Designing a nanobody against a sugar isomerase domain-containing protein

The target is a sugar isomerase domain-containing protein from the Terrabacteria group: MMLISQYFDAVEKLIREIREAESEKIVKVAEICADSVAEGGVLHIHDTGHMLNSELVHRAGGLALLTPFSFSLNVNNPNAYREKNPSSVDLTSETVTLALKRSNIKSGDVLFIGSVSGKSKNVVELAIQAREMGVTVVAITSLEYSSRLQSEHPTGKRLYEIADLTIDNHAPYGDAMLEVEGLDVKACPASGLAAACIMWAITAGIIERLLERGLVPTVYRSVNAPGGPEDVRSRQERYKELGY

The starting nanobody, numbered sequentially along its chain, is: QVQLVESGGGLVQAGGSLRLSCAASGNTSIFNFMGWYRQTPGSQRELVATILIIGGNFAGNTNYVDSVKGRFTISGDNAKNTVYLQMSSLKPEDTAVYYCNLGGSPYATNERFKYWGQGTQVTVSS

The predicted pose of the binder on its target:
Amino acid sequence: MMLISQYFDAVEKLIREIREAESEKIVKVAEICADSVAEGGVLHIHDTGHMLNSELVHRAGGLALLTPFSFSLNVNNPNAYREKNPSSVDLTSETVTLALKRSNIKSGDVLFIGSVSGKSKNVVELAIQAREMGVTVVAITSLEYSSRLQSEHPTGKRLYEIADLTIDNHAPYGDAMLEVEGLDVKACPASGLAAACIMWAITAGIIERLLERGLVPTVYRSVNAPGGPEDVRSRQERYKELGY
Amino acid sequence: QVQLVESGGGLVQAGGSLRLSCAASGNTSIFNFMGWYRQTPGSQRELVATILIIGGNFAGNTNYVDSVKGRFTISGDNAKNTVYLQMSSLKPEDTAVYYCNLGGSPYATNERFKYWGQGTQVTVSS
């Protein structure tokens, strides 16, 4: 079978598994998000590089109420004469604390954290601190993969063990879906496609739940359509005033 | 609607054994953990043991509080949607009300994602 056909077969299987196993969690998360938004809350997305922010935020057909949350500490101090300090202090906890203090994140909000492995120190630390603030933490991760990995966080816990609710993205161990003759590693990761599918399904559920309450959410049109830039600005103003 | 029905508590002498059961009914598909907590008067509920649920099935991943490791074993029966706590080498300190719990995470604090049974008393006489 051609690798392209094998890829499509793997994608169809992945989407079917998500629908069959995760639909009720998706519905429940959409209800939680709609409750939060109706009460003045904000929905935040933290992306570990699998394109959740690029896919979901500020685009045609997307909700204005979805907000990216990202942070980094960058220290630029090059010197050709001086060797870089190799044993830098681990400042993960402090960095997460400062990032949350500088953010718009408040108690009653929802934070989505996407990480296929869910083992890294900073995603686990973020989940802990957000939860302690009274934020509902929803993890999107692979339970098959993550549950077989050792946490890098001092608590020994992975993201799925800390989050309030986990949606399994059904990515296989190691994320890649295709075994390819002639390669010594698998190819074509599941996690990015799965995360997009899950988050768009949640978005559809949020729209439905808000409409049932008489709250019409702000959905963007294409900036490239006729009159697009002005329409987008008008919708941004609508969200700014209403919170939905 | 989720319902949790516990059974198997009772009075036992120190060194003895008990097996607790918790049958879950209703729509349990949104939860990734099932397990047991216990509470003594004047104290908060403490985690005893949990088991991970993946795709509606009990996985082999378990967690225990240190004070029960090696004495208590949690297991699940997928066909009956039931979790068990096998308690061995019981001590007077194990005396508590034991609650079955179904939730999204053993360490989550949001009660919207946690369901509790009514509790079953375990009393260990010295």

Every structure and outcome here is a computed prediction, with no experiment to confirm it.

Consider the swaps P106->N and N110->R in the nanobody's CDR3 loop. Do they raise, lower, or preserve binding?

Result: They sharply lower predicted binding, so the starting design remains the reference, the design to beat. Originally, P106 only grazes the target's E161, and N110 its T136 and D164. The variant cannot be placed reliably on the target. Such light contacts do not explain the drop, though losing a rigid proline or adding a long, charged arginine could disturb the loop.

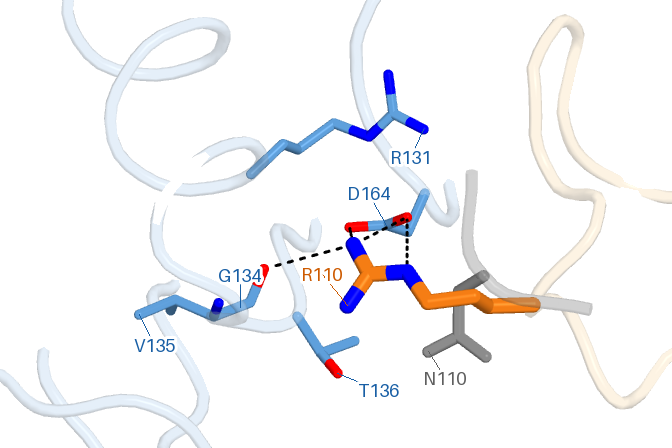
N110->R near target residues R131, T136 and D164, with the old side chain gray, the new one orange and the target's residues blue. In every panel, a dashed line is a polar contact in that particular model; a bond that most other predictions lack is treated as absent in the text.

A quick check on L52->V in CDR2 with Y107->F in CDR3: gain, loss, or wash?

Result: A large predicted loss. In the reference, L52 rests against the target's Y160, while Y107 lies along the target's K157 and hydrogen-bonds to it. Valine has a shorter reach than leucine, and phenylalanine lacks tyrosine's hydroxyl. Either could matter, but the modelled complex is too uncertain to show new contacts.

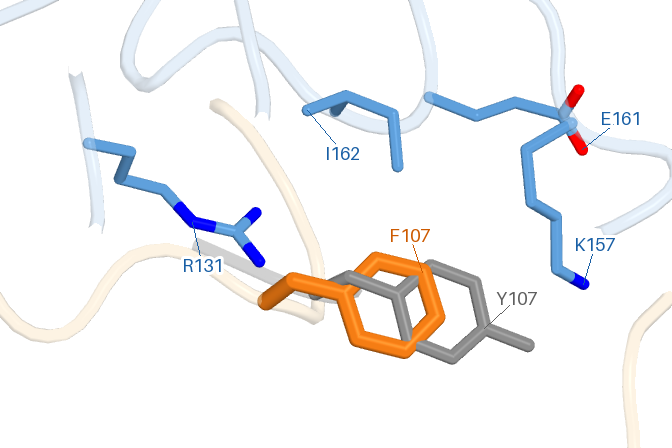
Y107->F beside target residues R131, K157, E161 and I162.

Does G104->P in CDR3 compromise binding relative to the reference?

Result: Yes, it is predicted to compromise it badly. The glycine just brushes the target's Y160 and D164, whereas proline presses against D164 and L165. Closer contact is evidently not enough. Glycine allows backbone shapes that proline forbids, so the loop may need that freedom, or simply the space.

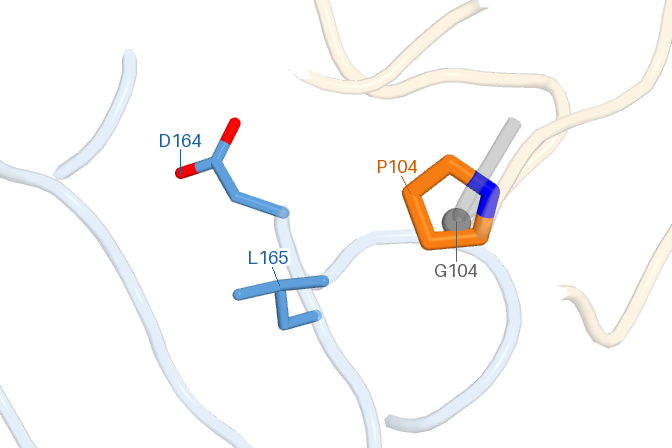
G104->P next to target residues D164 and L165.

Consider Y107->N alone in CDR3. Does it raise, lower, or preserve binding?

Result: It lowers predicted binding. Asparagine keeps this position's backbone hydrogen bond to the target's R131, and finds the target's E161 backbone and I162. However, it gives up both the hydrogen bond and the packing with the target's K157. The new contacts seem a poor trade for tyrosine's ring and distant hydroxyl.

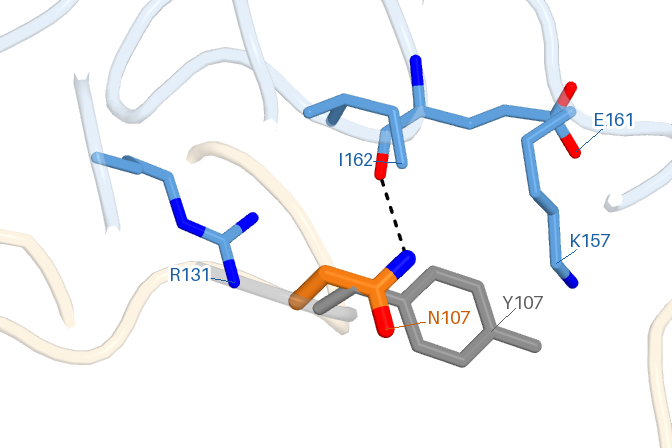
Y107->N among target residues R131, K157, E161 and I162.

Now F33->M in CDR1 with F113->W in CDR3: gain, loss, or wash?

Result: A heavy loss in the prediction. F33 normally leans on the target's Y160 and E161, and F113 nestles among its K28, I32, T136, D164 and L165. After the swaps, no dependable arrangement of the two proteins emerges. Methionine removes a flat ring and tryptophan may overfill a snug site, but their effects cannot be separated.

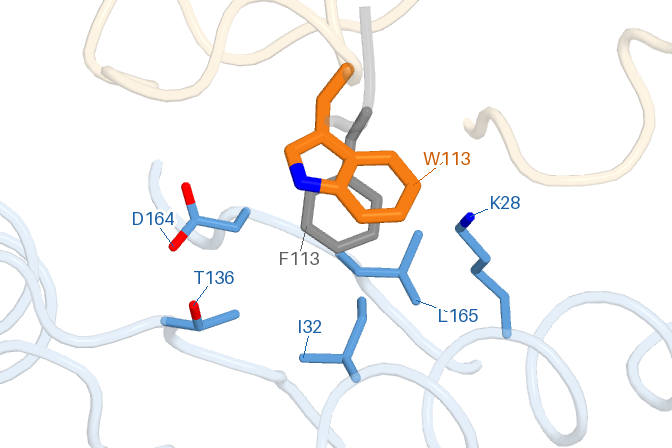
F113->W with target residues K28, I32, T136, D164 and L165.

Do G104->N and Y107->S, both in CDR3, compromise binding?

Result: Yes, predicted binding suffers greatly. Asparagine puts a side chain against the target's L165 where glycine had none. Serine hydrogen-bonds to the target's E161 backbone but loses the links to R131 and K157. Both positions have already fared poorly when changed alone, so either swap, or both, could be responsible.

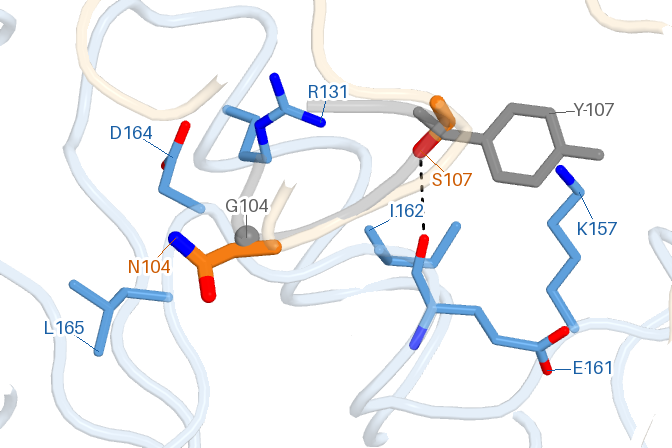
Y107->S and G104->N near target residues R131, K157, E161 and L165.

Consider I54->Q in CDR2. Does binding rise, fall, or hold?

Result: It is predicted to fall. Like isoleucine, glutamine sits against the target's L143, and it adds a hydrogen bond to the target's D168. Elsewhere, the nanobody's N61 shifts its hydrogen bond from the backbone of target S147 to the side chain, and Y107 gains contact with target E161. Perhaps the oily L143 prefers a nonpolar partner, and the new bond does not repay the cost of taking glutamine out of water.

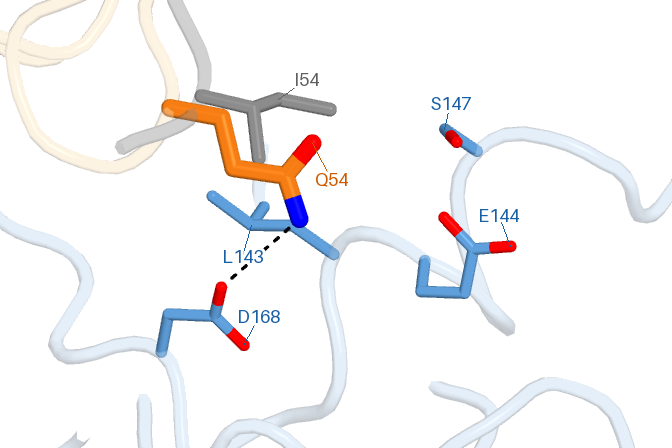
I54->Q beside target residues L143, E144, S147 and D168.

A quick check on G103->A in CDR3: gain, loss, or wash?

Result: A predicted gain, and this variant becomes the reference. Neither glycine nor alanine makes lasting contact with the target, and the salt bridge from the nanobody's R112 to the target's D35 disappears. The contacts do not explain the improvement. Alanine's more restricted backbone may help hold the loop in a useful shape.

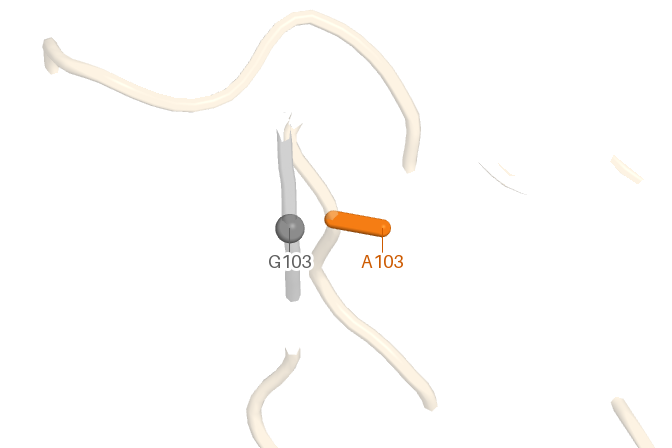
G103->A, with no target residue close enough to be drawn.

Do F31->Y in CDR1 and N110->D in CDR3 compromise binding relative to this reference?

Result: No, they are a predicted improvement, and both are carried forward. Position 31 has no consistent target contact with either ring. N110 skims the target's D164, and aspartate now puts a negative charge close to that acid. Like charges should repel, so the contacts offer no explanation, and neither swap can be credited alone.

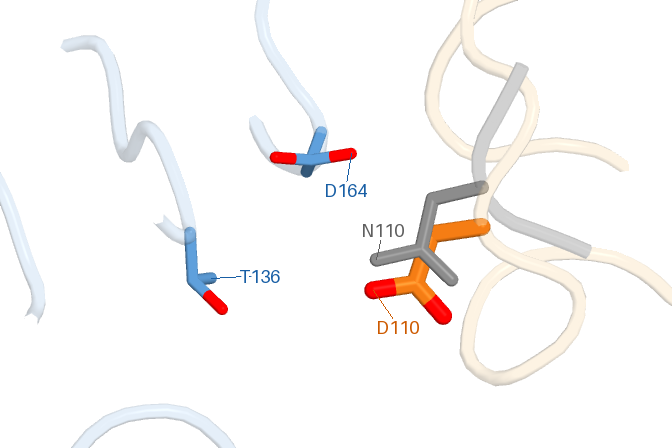
N110->D near target residues T136 and D164.

Consider I30->Y in CDR1 with P106->N in CDR3. Do they raise, lower, or preserve binding?

Result: They lower predicted binding steeply. In the current reference, I30 lies against the target's K28. The larger tyrosine covers both K25 and K28, but the nanobody's S29 loses its contact with target E24. Position 106 only grazes the target's E161 either way. P106->N has now appeared in two poor variants, which hints that proline supports the loop without proving it.

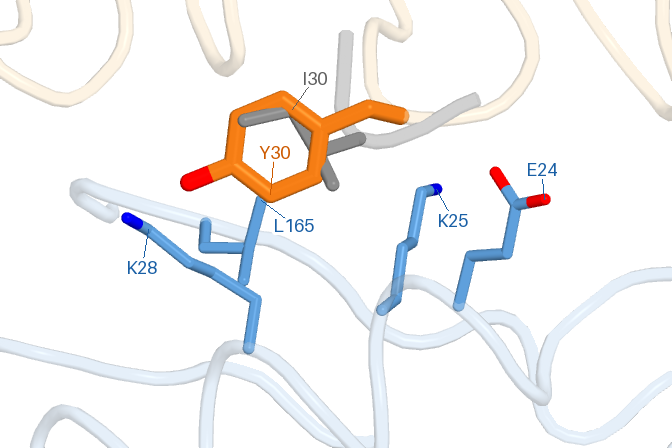
I30->Y with target residues E24, K25, K28 and L165.

Take N32->V in CDR1 with I54->V in CDR2: gain, loss, or wash?

Result: A large computed loss. N32 hydrogen-bonds to the target's K25. Valine's side chain cannot, and makes only glancing contact with K25, L143 and T166. At position 54, the shorter valine still reaches the target's L143. The missing hydrogen bond is the most visible change, although trimming the isoleucine may also contribute.

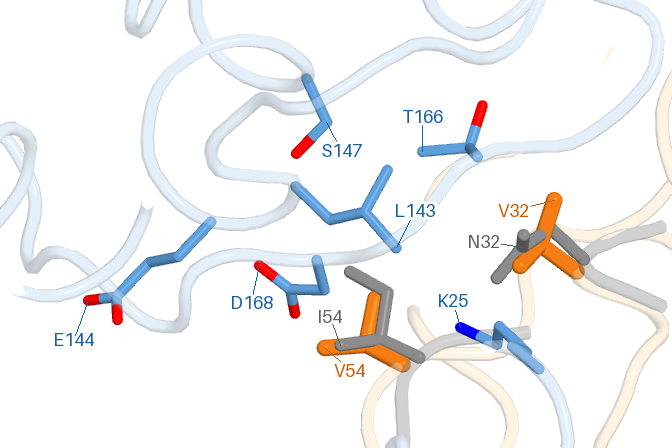
N32->V and I54->V near target residues K25, L143, T166 and D168.

Do N32->L in CDR1 and A108->Q in CDR3 compromise binding?

Result: Yes, predicted binding is weaker. Leucine trades the hydrogen bond to the target's K25 for packing against its L143, Y160 and T166. Glutamine hydrogen-bonds to the target's D164, which alanine only brushed. Nearby, the nanobody's S105 loses its bond to the target's E161 backbone and gains one to R131. The cost could lie in losing the lysine's polar partner, in this CDR3 rearrangement, or both.

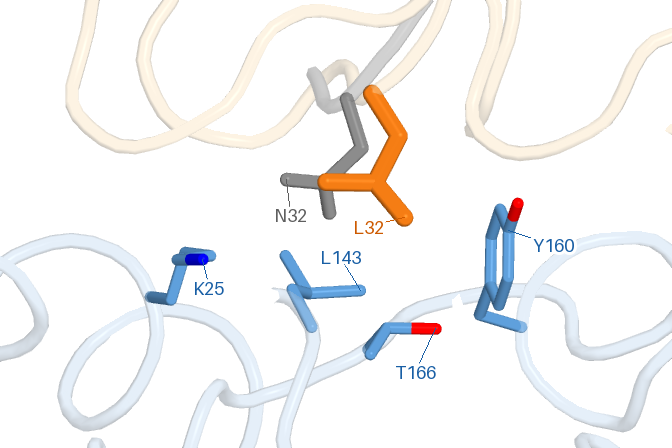
N32->L among target residues K25, L143, Y160 and T166.

Consider G104->Y and Y107->W in CDR3. Does binding rise, fall, or hold?

Result: It is predicted to fall a long way. The new tyrosine meets the target's L165. Tryptophan keeps the backbone bond to the target's R131 and lies against K157 and I162, but no longer hydrogen-bonds to K157. The nanobody's N63 bonds to that lysine instead, and contacts shift as far away as CDR1. The added bulk may force the nanobody to sit differently.

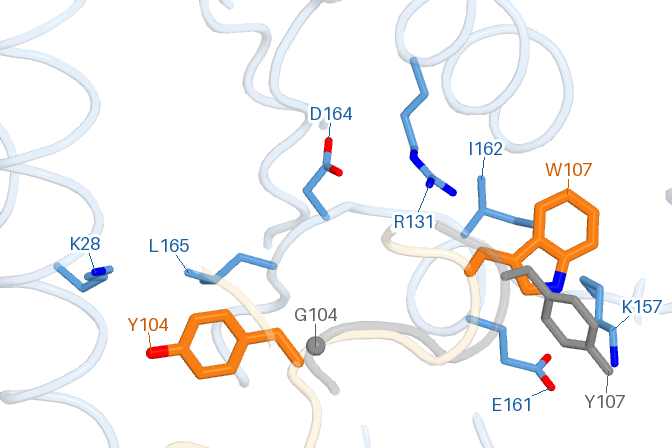
Y107->W and G104->Y beside target residues R131, K157, I162 and L165.

A quick check on G55->S in CDR2 with A108->S in CDR3: gain, loss, or wash?

Result: A predicted gain, and both swaps join the reference. S55 lightly meets the target's A21 and H170, where glycine had no regular partner. S108 turns alanine's faint contact with the target's D164 into close packing and a hydrogen bond, while the nanobody's I30 loses contact with target K28. A small hydroxyl donor suits an aspartate, making S108 a plausible contributor, though its share is unknown.

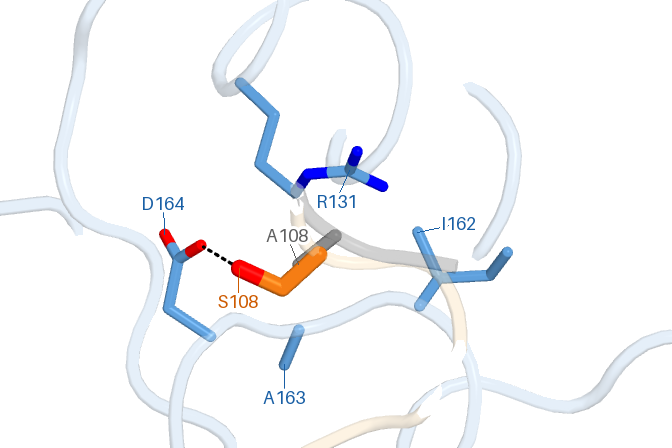
A108->S with target residues R131, I162, A163 and D164.

Do M34->R in CDR1 and N57->R in CDR2 compromise binding relative to the reference?

Result: No, predicted binding roughly matches it, and the swaps are not kept. Neither position steadily engages the target before or after, although the nanobody's I30 regains contact with target K28. The arginines find no partner across the interface, which may be why they change so little.

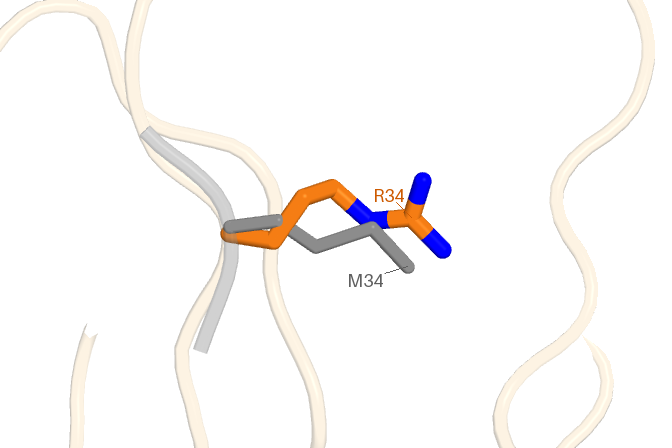
M34->R, with no target residue near enough to be shown.

The best design overall carries F31->Y, G55->S, G103->A, A108->S and N110->D. Its interface is modelled with confidence, and it is predicted to bind far better than the starting nanobody.

Its sequence is: QVQLVESGGGLVQAGGSLRLSCAASGNTSIYNFMGWYRQTPGSQRELVATILIISGNFAGNTNYVDSVKGRFTISGDNAKNTVYLQMSSLKPEDTAVYYCNLAGSPYSTDERFKYWGQGTQVTVSS

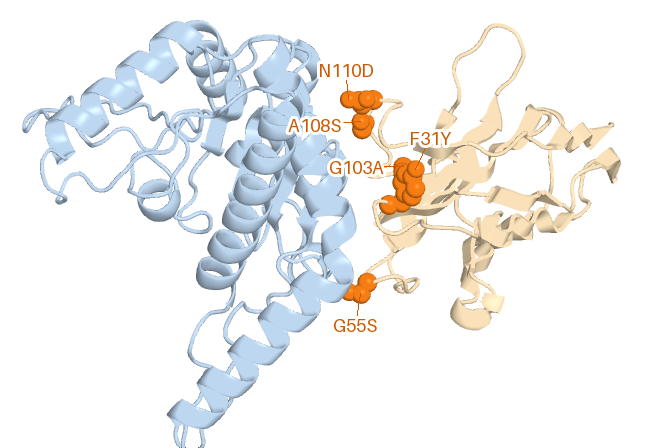
The whole final complex, with the target pale blue, the nanobody pale orange and the side chains that differ from the start as orange spheres.

What does this target want from a binder? The predictions favor nonpolar side chains at four nanobody positions: F33 and L52 against the target's Y160, I54 against its L143, and F113 in the site around its I32 and L165. Of these, only I54 is changed on its own, so the case for the others is less direct.

The predictions also favor well-placed polar groups. In CDR1, N27 and N32 hydrogen-bond to the target's E24 and K25. In CDR3, S105 holds the target's backbone at E161 and A163, Y107 engages its R131 and K157, S108 bonds to its D164, and R112 to its T136. Every variant that replaces Y107 or N32 fares worse.

Loop shape appears to matter too, with alanine favored at nanobody position 103, glycine at 104 and, less certainly, proline at 106. The predictions argue against adding bulk at 104, putting a polar glutamine at 54, or giving up the nanobody's existing hydrogen bonds to the target's K25 and K157 in exchange for extra packing.